Mutating a minibinder against a PqqD family chaperone

The target was a PqqD family peptide modification chaperone from Alphaproteobacteria.

Target sequence: MTEFFSFVSKAEKIRCRPEEAGNHLLYNPRTDLLHIVDLRGKQIFDLCDGRAIDDVVREGCALFEGTASTVAAQQVLDFLCALKRRDLVVMR

Starting binder, the first reference: QRELEELKVRVRFRKSSDGNLIVYIYFKDDGKERKRRAIVPMSKIRLLFLVVKNLRGPGDEPEVEVYNQ

All structures and binding effects described here were predicted by computation, not measured.

Once the binder had leucine in place of Gln1, methionine in place of Glu5, histidine in place of Leu48 and tryptophan in place of Val51, its predicted grip was far looser than the reference's. Leu48 had rested against target Val37 and Asp38, and Val51 against target His35 and Arg86. Bulky rings may have crowded these sites, but the mutant could not be placed reliably.

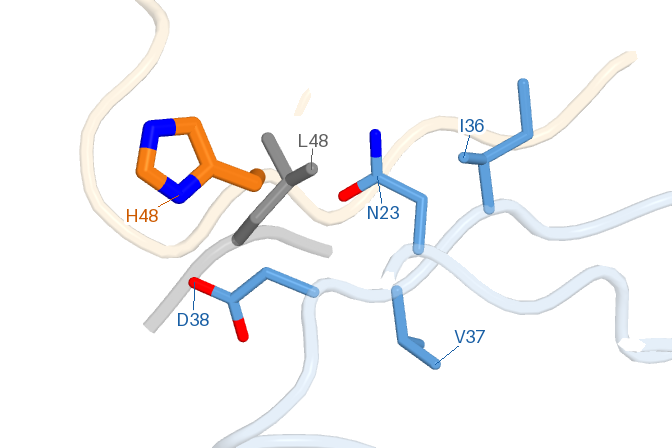
Histidine in place of Leu48 near target Val37 and Asp38, with the old side chain gray, the new one orange and target residues blue. The close-ups each come from a single predicted structure, whose polar contacts are dashed; the text counts only contacts that most of the models share.

For leucine in place of Val11, tryptophan in place of Phe49, tyrosine in place of Val51 and tryptophan in place of Asn68, predicted binding was sharply down. Phe49 had filled a largely hydrophobic pocket lined by target His35, Val37, Phe79, Ala82, Leu83, Arg86 and Leu88. Tryptophan may have been too large, though no dependable model showed this.

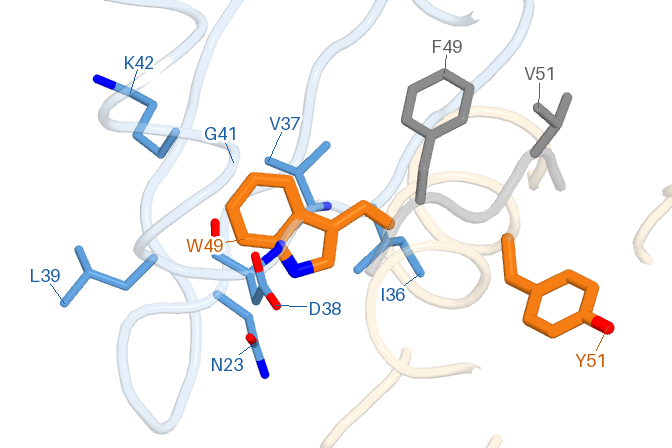
Tryptophan at 49 and tyrosine at 51, overlaid on the reference pose near target Ile36, Val37 and Asp38.

The next mutant had leucine in place of Gln1, isoleucine in place of Val11, methionine in place of Leu48 and glutamine in place of Lys53, and its computed binding was much weaker. Removing the positive charge of Lys53 from beside target Arg86 might have been expected to help. With the pose uncertain, the loss went unexplained.

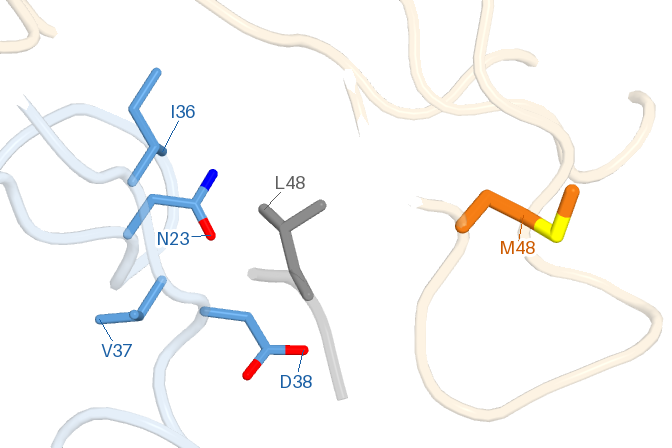
Methionine in place of Leu48, overlaid on the reference pose near target Val37 and Asp38.

The binder with methionine in place of Leu50 and leucine in place of both Val51 and Val52 was predicted to bind far less avidly. Residues 50 and 52 had paired their backbones with target Ile36 and Leu34. Valine favors strands more than leucine does, so the pairing may have suffered, but no trustworthy pose emerged.

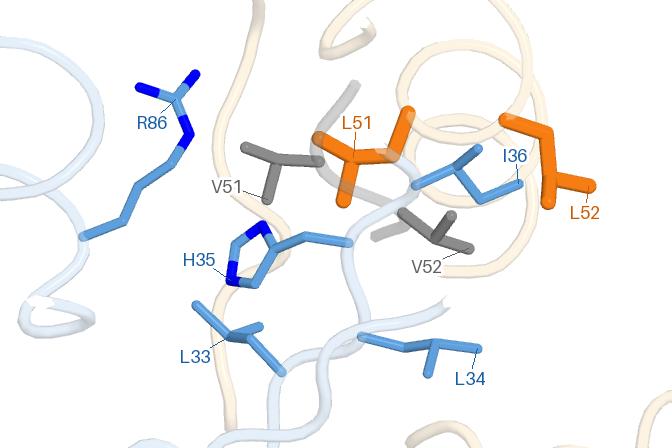
Leucines at 51 and 52 near target Leu34, His35 and Ile36.

Once glycine stood in place of Ile45, the modelled grip tightened, and this mutant became the reference. Isoleucine had made no lasting target contact, whereas the glycine backbone hydrogen-bonded to target Arg40. Glycine can adopt backbone angles that branched residues cannot, which perhaps let the loop settle against the target.

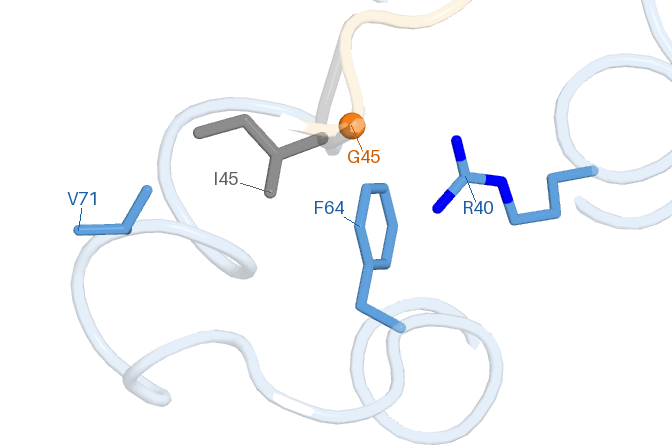
Glycine in place of Ile45 near target Arg40 and Phe64.

With arginine in place of Leu7, lysine in place of Arg10, asparagine in place of Phe13 and serine in place of Val51, predicted binding was down. Position 7 traded packing on target Tyr27 for a salt bridge with target Asp32, and position 13 nearly left the interface. Ser51 hydrogen-bonded to target His35 and Arg86, but the new polar contacts apparently did not repay the lost packing.

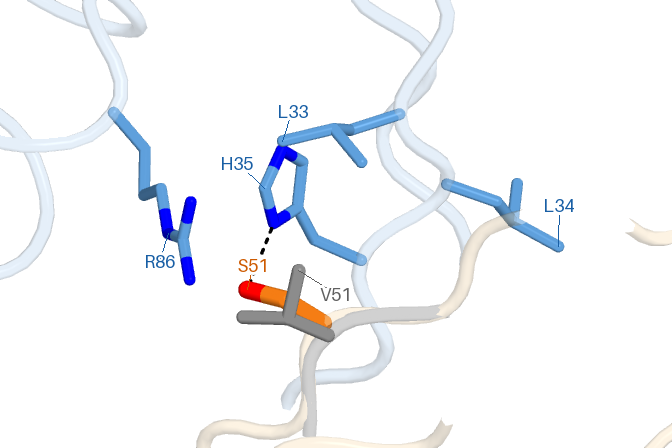
Serine in place of Val51 near target Leu33, His35 and Arg86.

Another mutant carried valine in place of Phe13, proline in place of Leu47 and glutamate in place of Tyr67. Its computed binding was stronger, and it became the reference. Pro47 kept leucine's contacts with target Arg40, Phe64 and Phe79, possibly while stiffening the loop. Glu67 formed salt bridges with target Arg85 and Arg86, although Val13 made less contact than phenylalanine had.

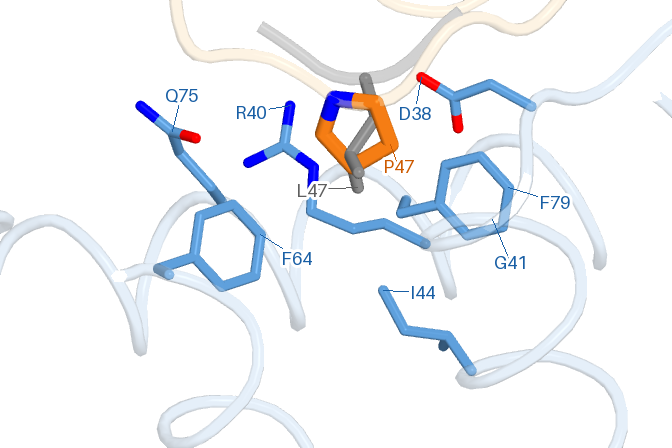
Proline in place of Leu47 near target Arg40, Phe64 and Phe79.

The binder with aspartate in place of Glu5, alanine in place of Val9, phenylalanine in place of Leu48 and glutamine in place of Phe49 was expected to bind much less avidly. No reliable complex was obtained. A polar amide in the hydrophobic pocket was a plausible cause.

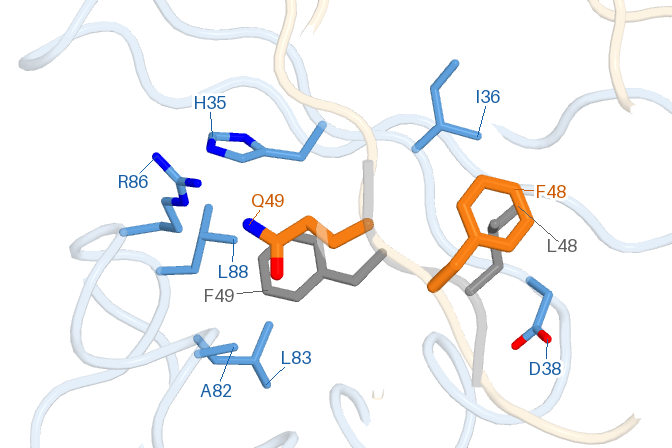
Glutamine at 49 and phenylalanine at 48 near target His35, Asp38 and Leu83.

Once lysine was in place of Arg2, phenylalanine in place of Val13, asparagine in place of Gly45 and serine in place of Arg46, the predicted grip was far looser. Phe13 regained its packing, and Asn45 still hydrogen-bonded to target Arg40. However, positions 2 and 46 lost backbone hydrogen bonds to target Tyr27 and Arg40, respectively, and giving up glycine may have strained the loop.

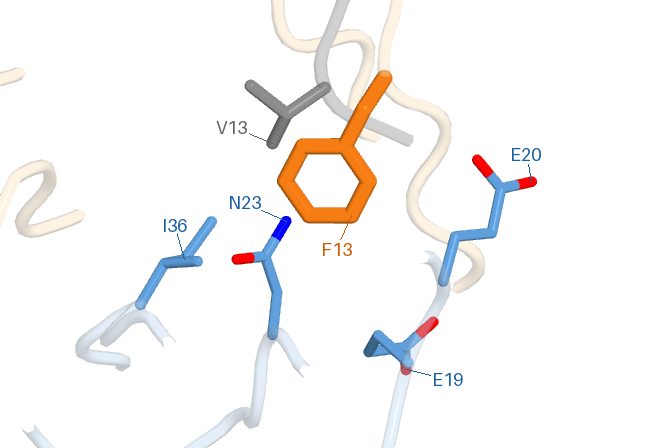
Phenylalanine in place of Val13 near target Glu20, Asn23 and Ile36.

For arginine in place of Glu3, phenylalanine in place of Leu4, glutamine in place of Glu65 and methionine in place of Glu67, predicted binding was essentially flat, and the reference stayed. Salt bridges to target Arg15, Arg85 and Arg86 disappeared, while Phe4 packed against target Tyr27 and Leu34. Either those bridges contributed little or new packing offset their loss.

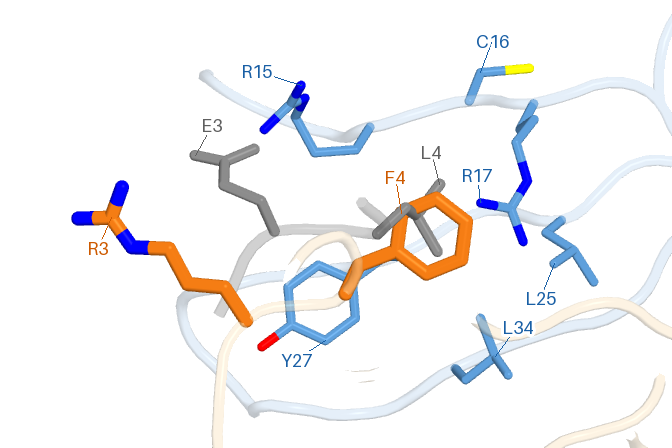
Phenylalanine at 4 and arginine at 3 near target Arg15, Tyr27 and Leu34.

A mutant with isoleucine in place of Arg2 and lysine in place of each of Ser43, Gly57 and Asp60 had stronger computed binding and became the reference. Ile2 packed against target Tyr27 where arginine had made a backbone hydrogen bond, and binder Val9 and Leu55 gained contact with target Leu34. The lysines made no persistent target contact, so any contribution from them was probably indirect.

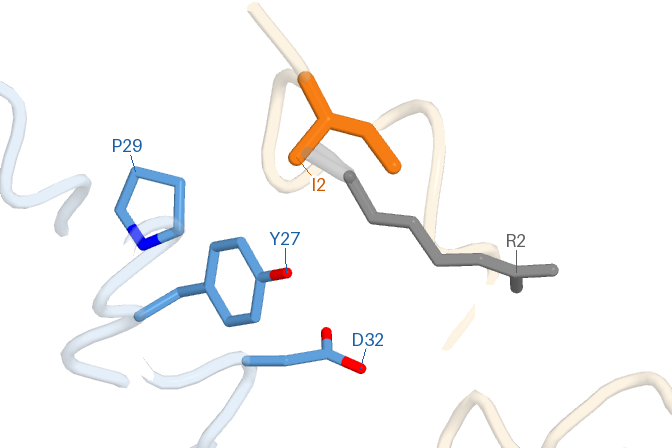
Isoleucine in place of Arg2 near target Tyr27 and Pro29.

The binder with glutamate in place of Ser17, leucine in place of Pro47 and tyrosine in place of Glu67 was predicted to bind less avidly. Leu47 touched more of the target than proline had, yet binder Gly45 and Arg46 lost their backbone hydrogen bonds to target Arg40, suggesting that loop shape mattered more. Tyr67 gave up the salt bridges, and position 17 stayed out of contact.

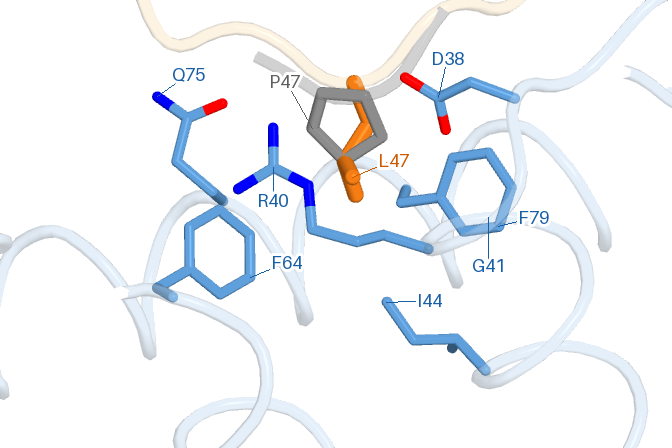
Leucine in place of Pro47 near target Arg40, Ile44, Phe64 and Phe79.

Once the binder had aspartate in place of Glu5, lysine in place of Arg12, glutamate in place of Lys28 and threonine in place of Ile39, its modelled grip was tighter, making it the new reference. Asp5 formed a salt bridge with target Arg17, which glutamate had only grazed, and binder Arg46 gained one with target Asp78. Lys12 merely rested against target Glu20, losing arginine's bridge, while positions 28 and 39 had no steady target contact.

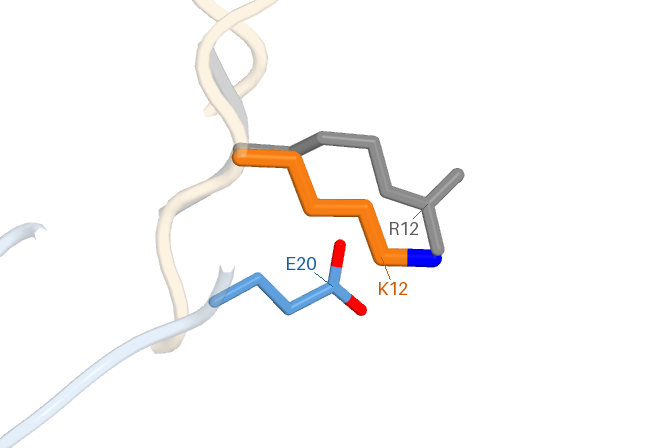
Lysine in place of Arg12 beside target Glu20.

With phenylalanine in place of Val11, arginine in place of Lys12, valine in place of Phe49 and phenylalanine in place of Arg56, predicted binding fell steeply. Val49 reached only target Val37 and Phe79, leaving the pocket underfilled, and Phe56 lost the salt bridge to target Asp32. Extra packing at 11 and a restored bridge at 12 evidently did not compensate.

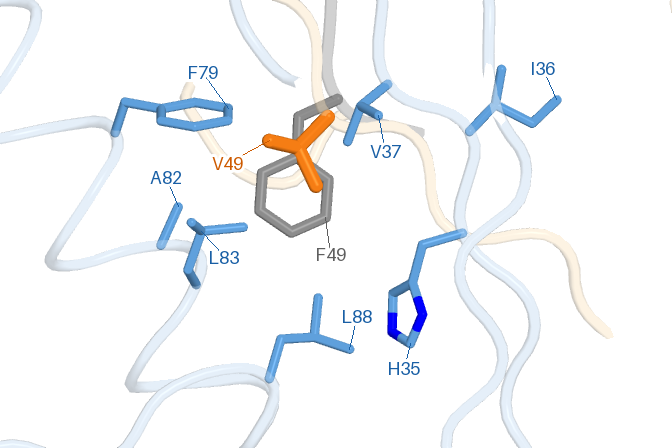
Valine in place of Phe49 near target Val37, Phe79 and Leu83.

The next mutant carried phenylalanine in place of Leu4, histidine in place of Leu48 and lysine in place of Phe49, and its computed binding was far weaker. Phe4 kept most of leucine's contacts, and His48 added hydrogen bonds. Lys49, however, put a positive charge into the pocket near target Arg86, probably incurring both desolvation and repulsion.

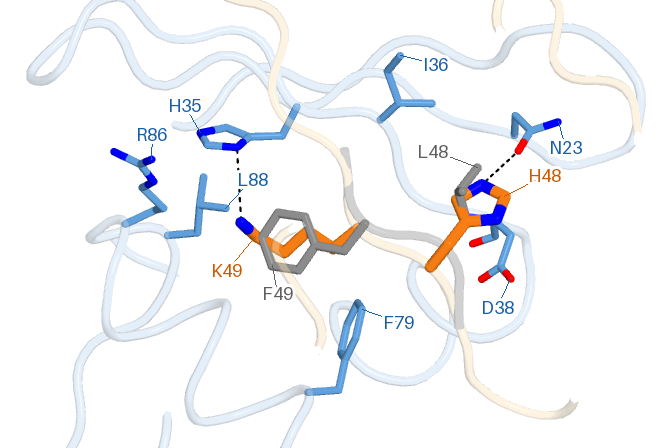
Lysine at 49 and histidine at 48 near target His35, Asp38 and Arg86.

The binder with lysine in place of Pro47, serine in place of Val51, phenylalanine in place of Leu55 and valine in place of Arg56 was expected to bind far less avidly. Lys47 and Phe55 still packed against the target, but Ser51 exchanged its packing for a hydrogen bond to target His35. Val56 lost target Asp32, and binder Gly45 let go of target Arg40, so the damage may have been shared.

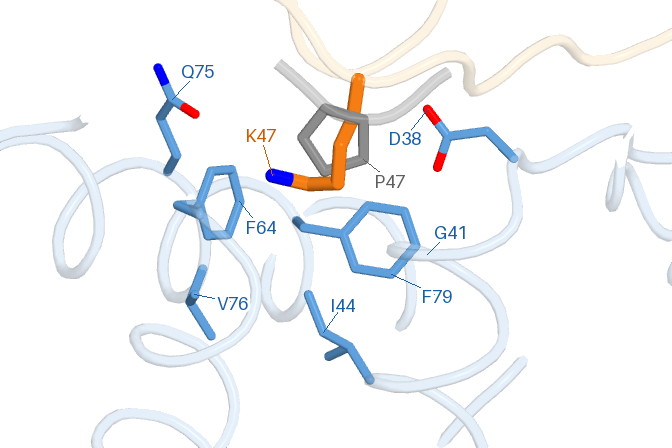
Lysine in place of Pro47 near target Ile44, Phe64 and Phe79.

Once isoleucine was in place of Arg10, tyrosine in place of Phe49 and methionine in place of Leu55, the predicted grip loosened greatly. Ile10 lost a salt bridge with target Glu19, and Met55 left target Leu34. Tyr49 hydrogen-bonded to target His35 but no longer touched target Arg86 or Leu88, hinting that even an added hydroxyl fitted poorly.

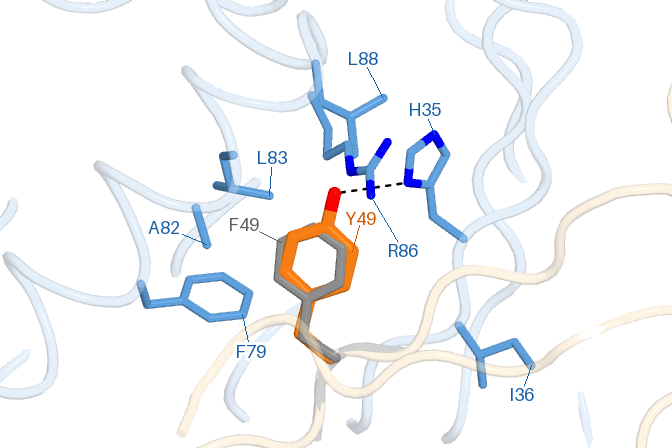
Tyrosine in place of Phe49 near target His35, Arg86 and Leu88.

For methionine in place of Val11, serine in place of Phe49, arginine in place of Lys53 and lysine in place of Glu67, predicted binding was far down. Positions 11 and 53 kept their packing, but Ser49 all but vacated the pocket, the likeliest cause. Lys67 also reversed the charge that had paired with target Arg85 and Arg86.

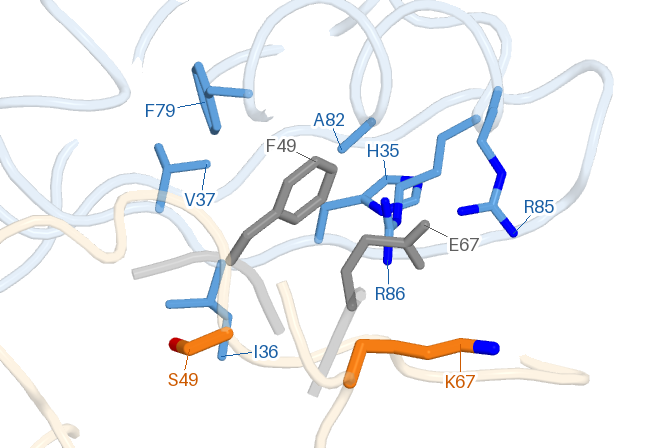
Serine at 49 and lysine at 67 near target Phe79, Arg85 and Arg86.

A mutant with alanine in place of Leu50, isoleucine in place of Val52, glutamine in place of Leu55 and lysine in place of Arg56 had much weaker computed binding. The strand pairing survived, but positions 50 and 52 stopped packing on target Ile36, and positions 55 and 56 lost target Leu34 and Asp32. Backbone hydrogen bonds alone appeared insufficient.

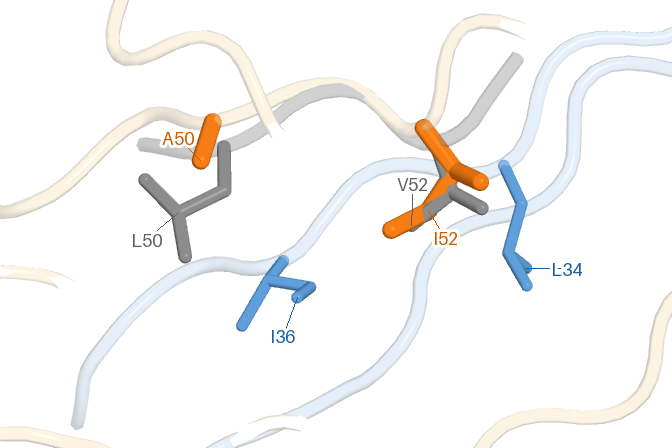
Isoleucine at 52 and alanine at 50 near target Leu34 and Ile36.

The best design was therefore the reference that introduced Asp5, Lys12, Glu28 and Thr39. It also carried Ile2, Val13, Lys43, Gly45, Pro47, Lys57, Lys60 and Glu67, and was predicted to bind far better than the starting binder, with a confidently modelled interface.

Final sequence: QIELDELKVRVKVRKSSDGNLIVYIYFEDDGKERKRRATVPMKKGRPLFLVVKNLRKPGKEPEVEVENQ

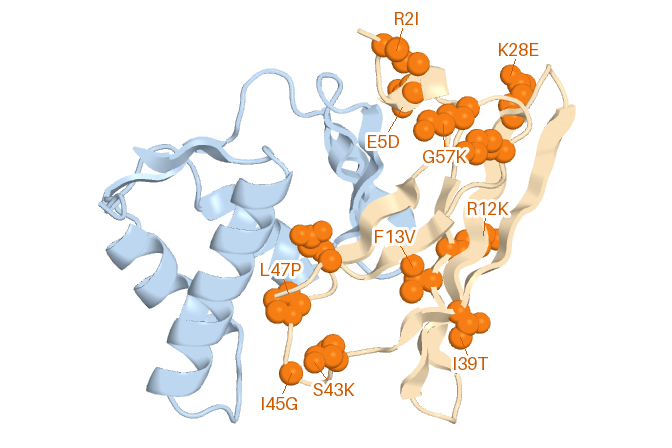
The final complex, with the target pale blue, the binder pale orange and side chains that differ from the start as orange spheres.

The predictions favored a binder strand paired with target Leu34 and Ile36, with Leu50, Val51 and Val52 supplying nonpolar packing and Phe49 filling the neighboring pocket. Every mutant that replaced Phe49 fared far worse, although each had other mutations too. In the preceding loop, the models preferred glycine at 45, the only mutation tested alone, along with proline at 47 against target Phe64 and Phe79, and leucine at 48.

Around this core, the predictions favored hydrophobic binder residues at 4, 7, 11 and 55, covering target Leu25, Tyr27 and Leu34. They also favored Arg56 opposite target Asp32 and, less certainly, acidic residues at 5 and 67 facing the target's arginines. They argued against shrinking, enlarging or adding polarity to the pocket residue, putting bulk or serine at 51, and trading nonpolar packing for extra hydrogen bonds.